Editing an antibody Fv against a cyanobacterial DUF4160 protein

The target was a small DUF4160 domain-containing protein from Cyanophyceae. Its site centred on a helical stretch near the C-terminus, where hydrophobic side chains sat beside a cluster of glutamates.

Target sequence: MPTVFNDNGFRGMVYPNDHDPVHVHAYKRGSQAKINAKTLELIAVMGEYSKKDLKKAKQLTAKYQAVIFEKWEELYG

Starting Fv: VH: EVQLVESGGGLVQPGGSLRLSCAASGFTYKYKILHWVRQAPGKGLEWVGAIVMKYGITNYADSVKGRFTISADTSKNTAYLQMNSLRAEDTAVYYCARRQPKRKGIAFAYWGQGTLVTVSS VL: DIQMTQSPSSLSASVGDRVTITCRASQVIDSDLAWYQQKPGKAPKLLIYAADNLESGVPSRFSGSGSGTDFTLTISSLQPEDFATYYCQQDLVIPFTFGQGTKVEIK

A model of the two together, with the target as the first chain:
Amino acid sequence: MPTVFNDNGFRGMVYPNDHDPVHVHAYKRGSQAKINAKTLELIAVMGEYSKKDLKKAKQLTAKYQAVIFEKWEELYG
Amino acid sequence: EVQLVESGGGLVQPGGSLRLSCAASGFTYKYKILHWVRQAPGKGLEWVGAIVMKYGITNYADSVKGRFTISADTSKNTAYLQMNSLRAEDTAVYYCARRQPKRKGIAFAYWGQGTLVTVSS
Amino acid sequence: DIQMTQSPSSLSASVGDRVTITCRASQVIDSDLAWYQQKPGKAPKLLIYAADNLESGVPSRFSGSGSGTDFTLTISSLQPEDFATYYCQQDLVIPFTFGQGTKVEIK
Repeated sequence: MPTVFNDNGFRGMVYPNDHDPVHVHAYKRGSQAKINAKTLELIAVMGEYSKKDLKKAKQLTAKYQAVIFEKWEELYG
Repeated sequence: EVQLVESGGGLVQPGGSLRLSCAASGFTYKYKILHWVRQAPGKGLEWVGAIVMKYGITNYADSVKGRFTISADTSKNTAYLQMNSLRAEDTAVYYCARRQPKRKGIAFAYWGQGTLVTVSS
Repeated sequence: DIQMTQSPSSLSASVGDRVTITCRASQVIDSDLAWYQQKPGKAPKLLIYAADNLESGVPSRFSGSGSGTDFTLTISSLQPEDFATYYCQQDLVIPFTFGQGTKVEIK
């Protein structure tokens, strides 16, 4: 299960899907935000995710963008 | 077969600028991700940054952030490293590198032969 | 950033010797560790990926082991062509960081 970041209490993970855009799951305290890795736009939230935490999750996604794409290519090519 | 060829190295004064190129061939992947790694004379290896060539998405090491810009011309399958505000500590051989696809991890299986940048008065 | 510390910085050994180089990460990196060989004037060459996987074309005398924070590269029977500097690298997160290198000299 490929982790792409573990930073500031967030764990970012790649869950590849051929039908969806490249995205990362940003986990914090049992909740998750699904963020488009290209555009950095929110796709979905599961659980509770404050506006402040969402902003930070987008910043972390941007910080590790190249790694997210590397991990996606590792899984699906 | 994957081949990486760097060019554009040379002698430049502190505060100057230089653009390196990495011509890539044999790429078969959708996103075409390339990394820059440098090595100062007699020193170890330092990751500089990366580009997702398909989208122009970049990441940088803190030591070069704000001074270096990575870009790509996808029609030429070439990445560029624009280096500005150069300092003596930027003197190094600059490599471009790429992982082996479908392998676990991001280990760099392919390297160019490097291009030397010397920043000196 | 994750710091990678290699030991020793250099060593001298005879042909046929067993050589062991260690690498320690400042944080847990699971098995996301690579080993490279670099000869003077050449680009690094990948030897081991994901801690213990031998890269294609690399002689079987090279092996990697470890997980978490402590890793080892072993050359079971040193050959004259193994004179080089060896680097470890974590590839879990950017910035990808390298050990300072271990120079292996043949007596």

HC and LC mark the binder's heavy and light chains, numbered sequentially along each chain. All structures and binding outcomes here came from prediction, and none was measured.

At the start, HC Tyr31, Ile33, Val52, Tyr55 and Ile57 surrounded target Phe69, while HC His35 and Arg99 gave target Glu70 polar partners. HC Asn59 hydrogen-bonded to the target backbone, and LC Ile94 and Phe96 covered target Val67. This design was the first incumbent, meaning the best so far, from which each mutant was made and against which it was judged.

1. HC p.Ile33Glu/HC p.Ile57Leu/HC p.Ile106Gln/LC p.Ile94Pro gave a large predicted loss. HC Ile33 had rested against target Phe69 and Glu70, so a glutamate there plausibly brought like charges together. The other edits altered side chains lying on target Phe69, Glu70 and Val67. The mutant could not be placed reliably, and no single edit could be blamed.

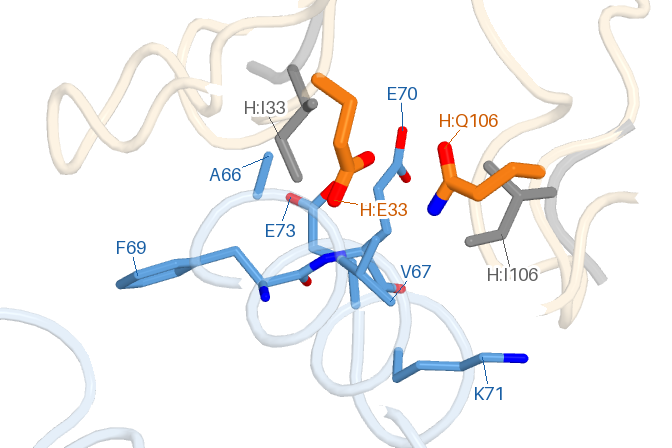
HC p.Ile33Glu/HC p.Ile106Gln are overlaid on the incumbent's pose near target Phe69 and Glu70, with old side chains gray, new ones orange and target residues blue. Only one of the repeated predictions is pictured each time, with dashes for its possible hydrogen bonds; the text goes by what most predictions agree on, which may be fewer bonds.

2. With HC p.Val52Leu/HC p.Ile57Met/HC p.Gly105Pro/LC p.Phe96Val, the modelled interaction got much weaker. The backbone of HC Gly105 in CDR-H3 had hydrogen-bonded to target Glu74, an arrangement that proline, rigid and lacking an amide hydrogen, might disrupt. The remaining edits reshaped the CDR-H2 surface facing target Phe69 and shrank a partner of target Val67. No dependable pose emerged to separate these possibilities.

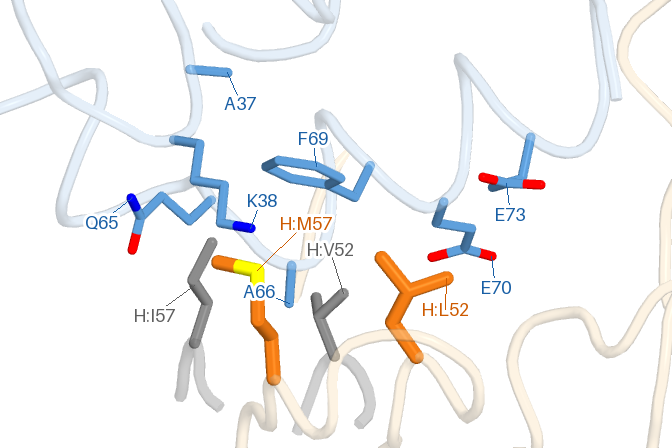
HC p.Ile57Met/HC p.Val52Leu are shown beside target Lys38, Ala66 and Phe69.

3. For HC p.Tyr31Ser/HC p.Ile57Leu/LC p.Leu92Phe/LC p.Ile94Gly, predicted affinity was far lower. HC Tyr31 had spanned target Val22, Phe69, Trp72 and Glu73, and LC Ile94 had leaned on target Tyr64 and Val67, whereas LC Leu92 had only grazed the surface. Serine and glycine probably gave up much of that packing, although the new contacts were uncertain.

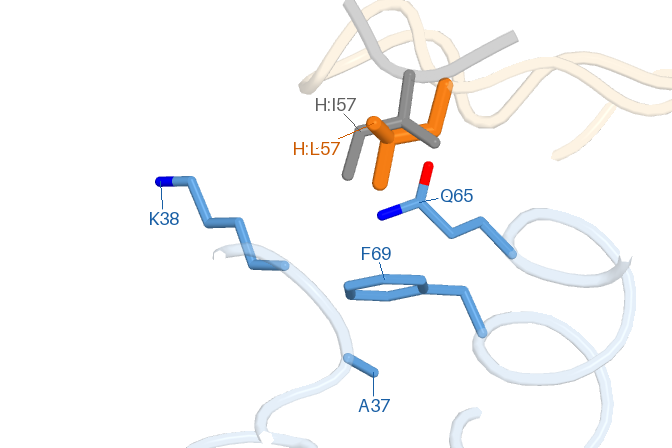
HC p.Ile57Leu appears with target Lys38, Gln65 and Phe69.

4. HC p.Ile57Val/HC p.Asn59Leu/HC p.Arg99His/HC p.Arg103Tyr was computed to be strongly unfavorable. HC Asn59 had hydrogen-bonded to the backbone of target Ala62, Lys63, Gln65 and Ala66, and HC Arg99 had formed a salt bridge with target Glu70. Leucine has no polar side-chain group, and histidine is shorter than arginine and mostly neutral. Either change could have contributed, but the binding mode was unresolved.

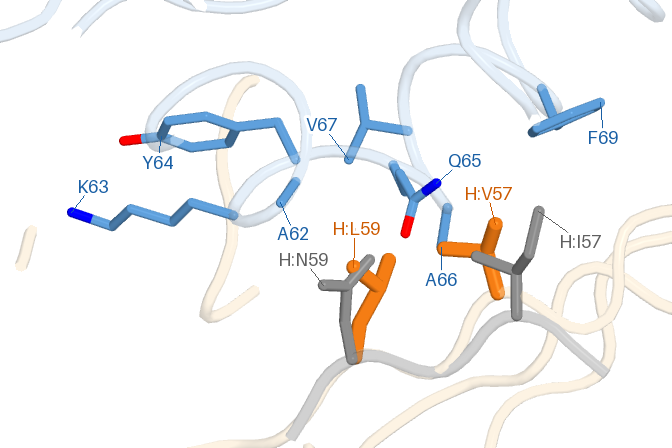
HC p.Asn59Leu/HC p.Ile57Val are laid onto the incumbent's pose by target Ala62 through Val67 and Phe69.

5. HC p.Tyr55Trp lowered predicted affinity, though less severely than the preceding mutants. The CDR-H2 tyrosine had lain against target Lys38 and Phe69. The prediction gave no trustworthy position for the tryptophan, but the result suggested that being aromatic was not enough and that the larger ring system fitted poorly.

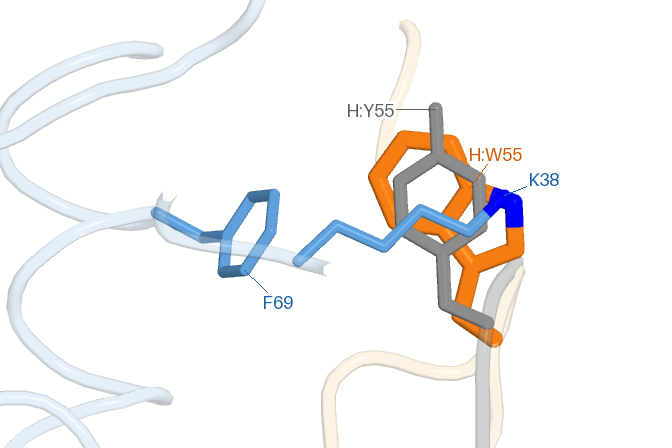
HC p.Tyr55Trp is drawn next to target Lys38 and Phe69.

6. A large predicted loss followed HC p.Ile33His. This CDR-H1 position had touched both target Phe69 and Glu70, at the centre of the site. A flat, polar imidazole may have been a poor substitute for a branched aliphatic group there, though the complex was too uncertain to show how.

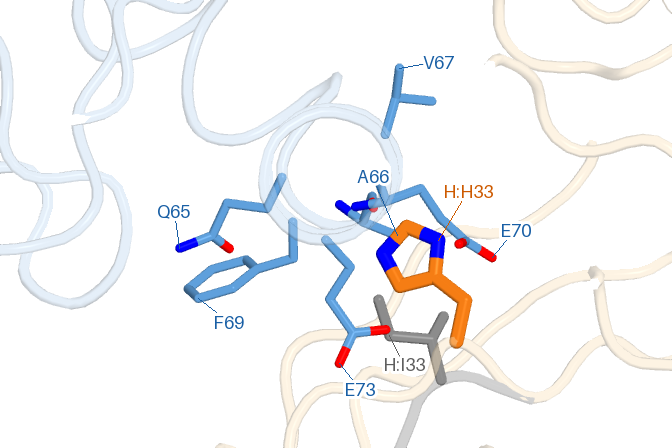
HC p.Ile33His is superimposed on the incumbent's pose near target Ala66, Phe69 and Glu70.

7. HC p.Lys30His left predicted affinity essentially unchanged. Histidine kept the hydrogen bond to target Glu73 that lysine had made through its backbone, which probably explained why the side chain mattered little. HC Ile57 lost contact with target Lys38 at no evident cost. The edit was not carried forward.

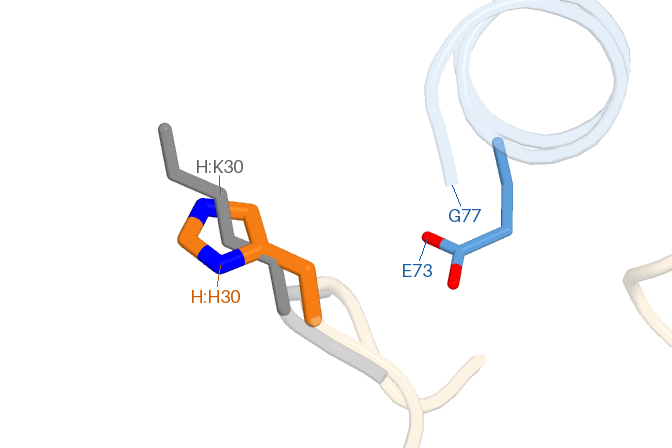
HC p.Lys30His is shown with target Glu73 and Gly77.

8. On its own, HC p.Asn59Leu made the modelled interaction much weaker. This isolated an edit from mutant 4 and showed that it sufficed for a large predicted loss. No reliable pose remained, and the likely reason was that leucine, although similar in size, could not replace the amide's hydrogen bonds to the target backbone.

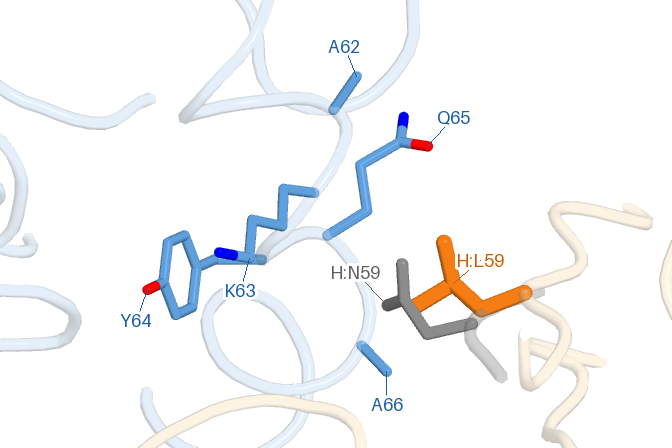
HC p.Asn59Leu faces target Ala62 through Ala66.

9. Predicted affinity fell sharply with HC p.Tyr29Phe/LC p.Leu92Pro/LC p.Ile94Met/LC p.Phe96Tyr. HC Tyr29 and LC Leu92 had made only glancing contact, while LC Ile94 and Phe96 had covered target Val67. A proline, a flexible methionine and an added hydroxyl might together have disturbed CDR-L3, but without a credible pose the cause stayed open.

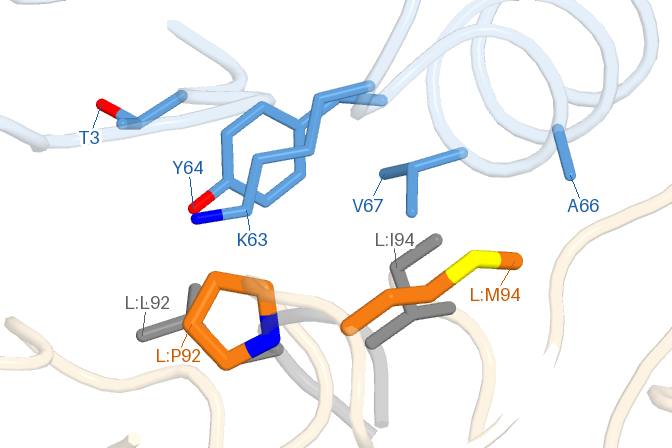
LC p.Ile94Met/LC p.Leu92Pro appear near target Thr3, Tyr64 and Val67.

10. HC p.Lys30Arg/HC p.Ile57Thr/HC p.Asn59Gln/HC p.Lys104Gln was computed to be highly unfavorable. Glutamine retained the amide of HC Asn59, but its extra length may have misaligned that group with the target backbone. Threonine at HC position 57 also offered target Phe69 less hydrophobic surface. Neither effect was isolated, and the mutant's placement was unclear.

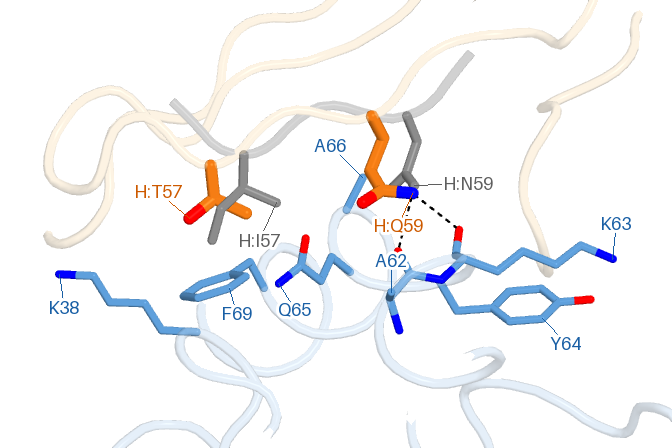
HC p.Asn59Gln/HC p.Ile57Thr are drawn with target Lys38, Gln65, Ala66 and Phe69.

11. HC p.Arg99Tyr produced a large predicted loss. Besides its salt bridge, this CDR-H3 arginine had hydrogen-bonded to the backbone of target Glu70 and lain along target Glu74. The tyrosine's contacts could not be established, but removing a positive charge from this acidic patch was a reasonable explanation, consistent with mutant 4.

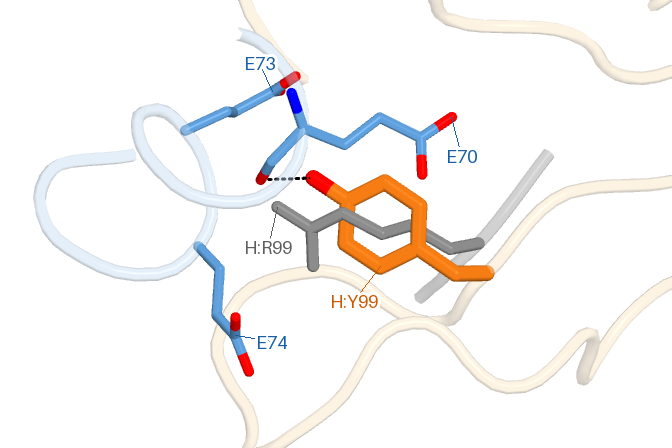
HC p.Arg99Tyr sits beside target Glu70, Glu73 and Glu74.

12. With HC p.Tyr31Phe/HC p.Ile33Val/LC p.Asp30Thr/LC p.Asp32Tyr, the modelled interaction got stronger, and this mutant became the incumbent. HC Phe31 kept target Val22, Phe69 and Glu73 but not Trp72, and HC Val33 kept target Glu70 but not Phe69. LC Asp32 had only brushed target Lys71, whereas its tyrosine replacement hydrogen-bonded to the backbone of target Met1. LC position 30 made no consistent contact before or after. Elsewhere, HC Ile106 shifted from target Glu70 to Glu74, and HC Arg99 kept its salt bridge while losing its hydrogen bond to the target backbone and its contact with target Glu74. The new hydrogen bond, or less negative charge facing an acidic site, may have outweighed these losses, but no edit could be credited alone.

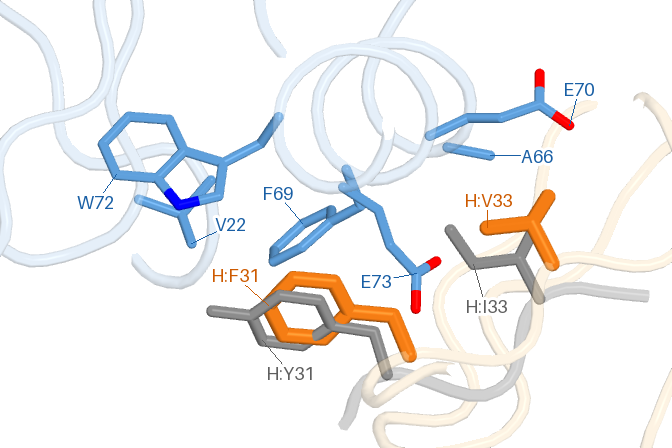
HC p.Tyr31Phe/HC p.Ile33Val are shown among target Val22, Phe69, Glu70, Trp72 and Glu73.

13. LC p.Ile94Tyr left predicted affinity far below that of the new incumbent. The CDR-L3 isoleucine had nestled against target Tyr64 and Val67. A long, rigid phenol side chain may have been too bulky for that spot, although the model settled on no convincing arrangement.

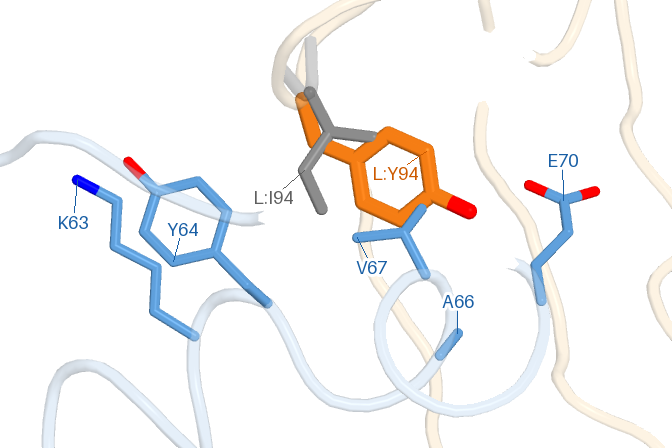
LC p.Ile94Tyr is overlaid on the incumbent's pose near target Lys63, Tyr64 and Val67.

14. The modelled interaction became much weaker with HC p.Phe31Tyr/HC p.Arg99Asp/HC p.Lys102Arg/LC p.Ile94Tyr. Aspartate replaced the salt-bridge partner of target Glu70 with a like charge, which was probably repulsive, but the LC edit had already caused a large predicted loss alone. HC position 31 merely reverted, and HC Lys102 had lacked a stable contact. The new interface could not be read with confidence.

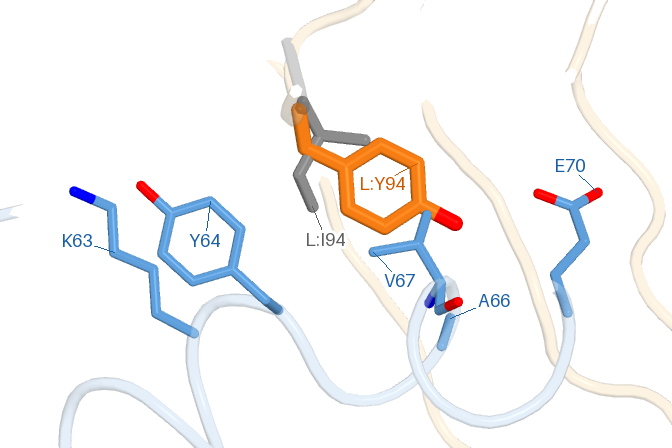
LC p.Ile94Tyr is placed on the incumbent's pose alongside target Tyr64, Ala66, Val67 and Glu70.

15. LC p.Val93Pro brought a predicted gain and was carried into the incumbent. Valine had only skimmed target Val4, Phe5 and Tyr64, whereas proline settled against target Val67. HC Ile106 returned from target Glu74 to Glu70, and HC Gly105 lost its backbone hydrogen bond to target Glu74. Fuller hydrophobic cover of the helix, perhaps with a stiffer CDR-L3, was a plausible explanation.

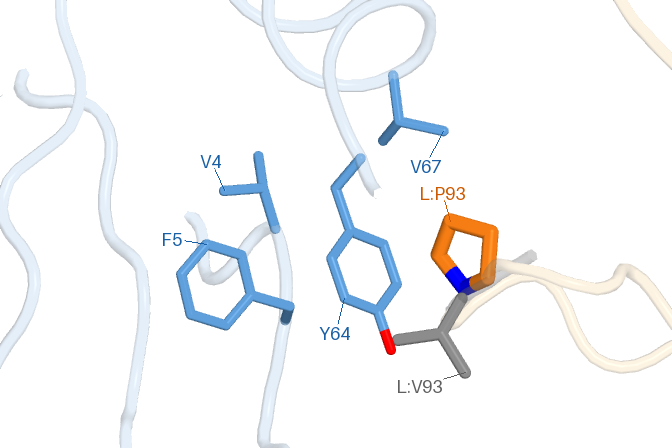
LC p.Val93Pro appears with target Val4, Phe5, Tyr64 and Val67.

16. LC p.Ile94Tyr, now next to LC Pro93, was computed to be strongly unfavorable. This time the tyrosine could be placed, and it retained the contacts with target Tyr64 and Val67 while adding target Lys63. Those contacts did not explain the result, which showed that touching more of the target need not improve predicted binding.

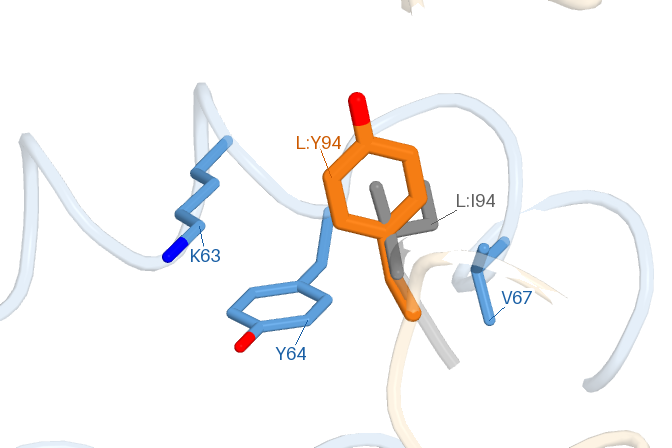
LC p.Ile94Tyr is drawn against target Lys63, Tyr64 and Val67.

The best design overall was mutant 15, carrying HC p.Tyr31Phe/HC p.Ile33Val/LC p.Asp30Thr/LC p.Asp32Tyr/LC p.Val93Pro. It represented a large predicted gain over the start, with an interface modelled at moderate confidence. In that model HC Phe31 also reached target Trp72, while the LC Tyr32 hydrogen bond was no longer among the contacts.

Final Fv: VH: EVQLVESGGGLVQPGGSLRLSCAASGFTYKFKVLHWVRQAPGKGLEWVGAIVMKYGITNYADSVKGRFTISADTSKNTAYLQMNSLRAEDTAVYYCARRQPKRKGIAFAYWGQGTLVTVSS VL: DIQMTQSPSSLSASVGDRVTITCRASQVITSYLAWYQQKPGKAPKLLIYAADNLESGVPSRFSGSGSGTDFTLTISSLQPEDFATYYCQQDLPIPFTFGQGTKVEIK

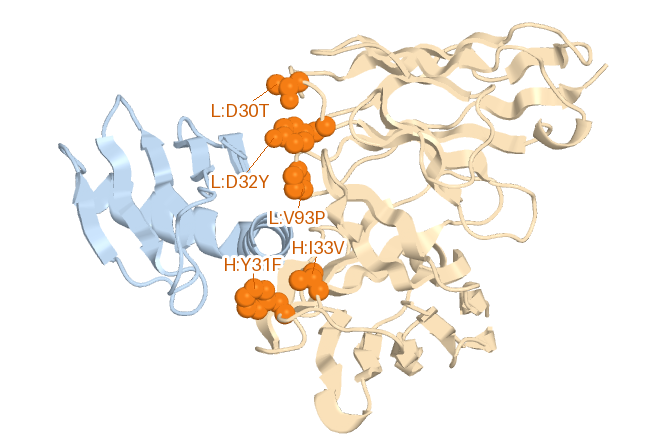
The whole final complex is shown with the target pale blue, the binder pale orange and side chains that differ from the start as orange spheres.

Taken together, the predictions favored close hydrophobic packing along the target helix, supported by well-placed polar groups. Around target Phe69, that meant an aromatic ring at HC position 31, tyrosine over tryptophan at HC position 55, and aliphatic HC Val52 and Ile57, although that pair was only edited alongside other positions. Target Glu70 was best served by positively charged HC Arg99, a hydrogen bond from the unedited HC His35, and valine or isoleucine at HC position 33. The target backbone called for the short amide of HC Asn59, and target Val67 for nonpolar LC Pro93, Ile94 and Phe96. The clearest things to avoid were histidine at HC position 33, leucine at HC position 59, loss of HC Arg99 and tyrosine at LC position 94. Acidic side chains facing target Glu70 also looked unfavorable, though that evidence came only from combined edits.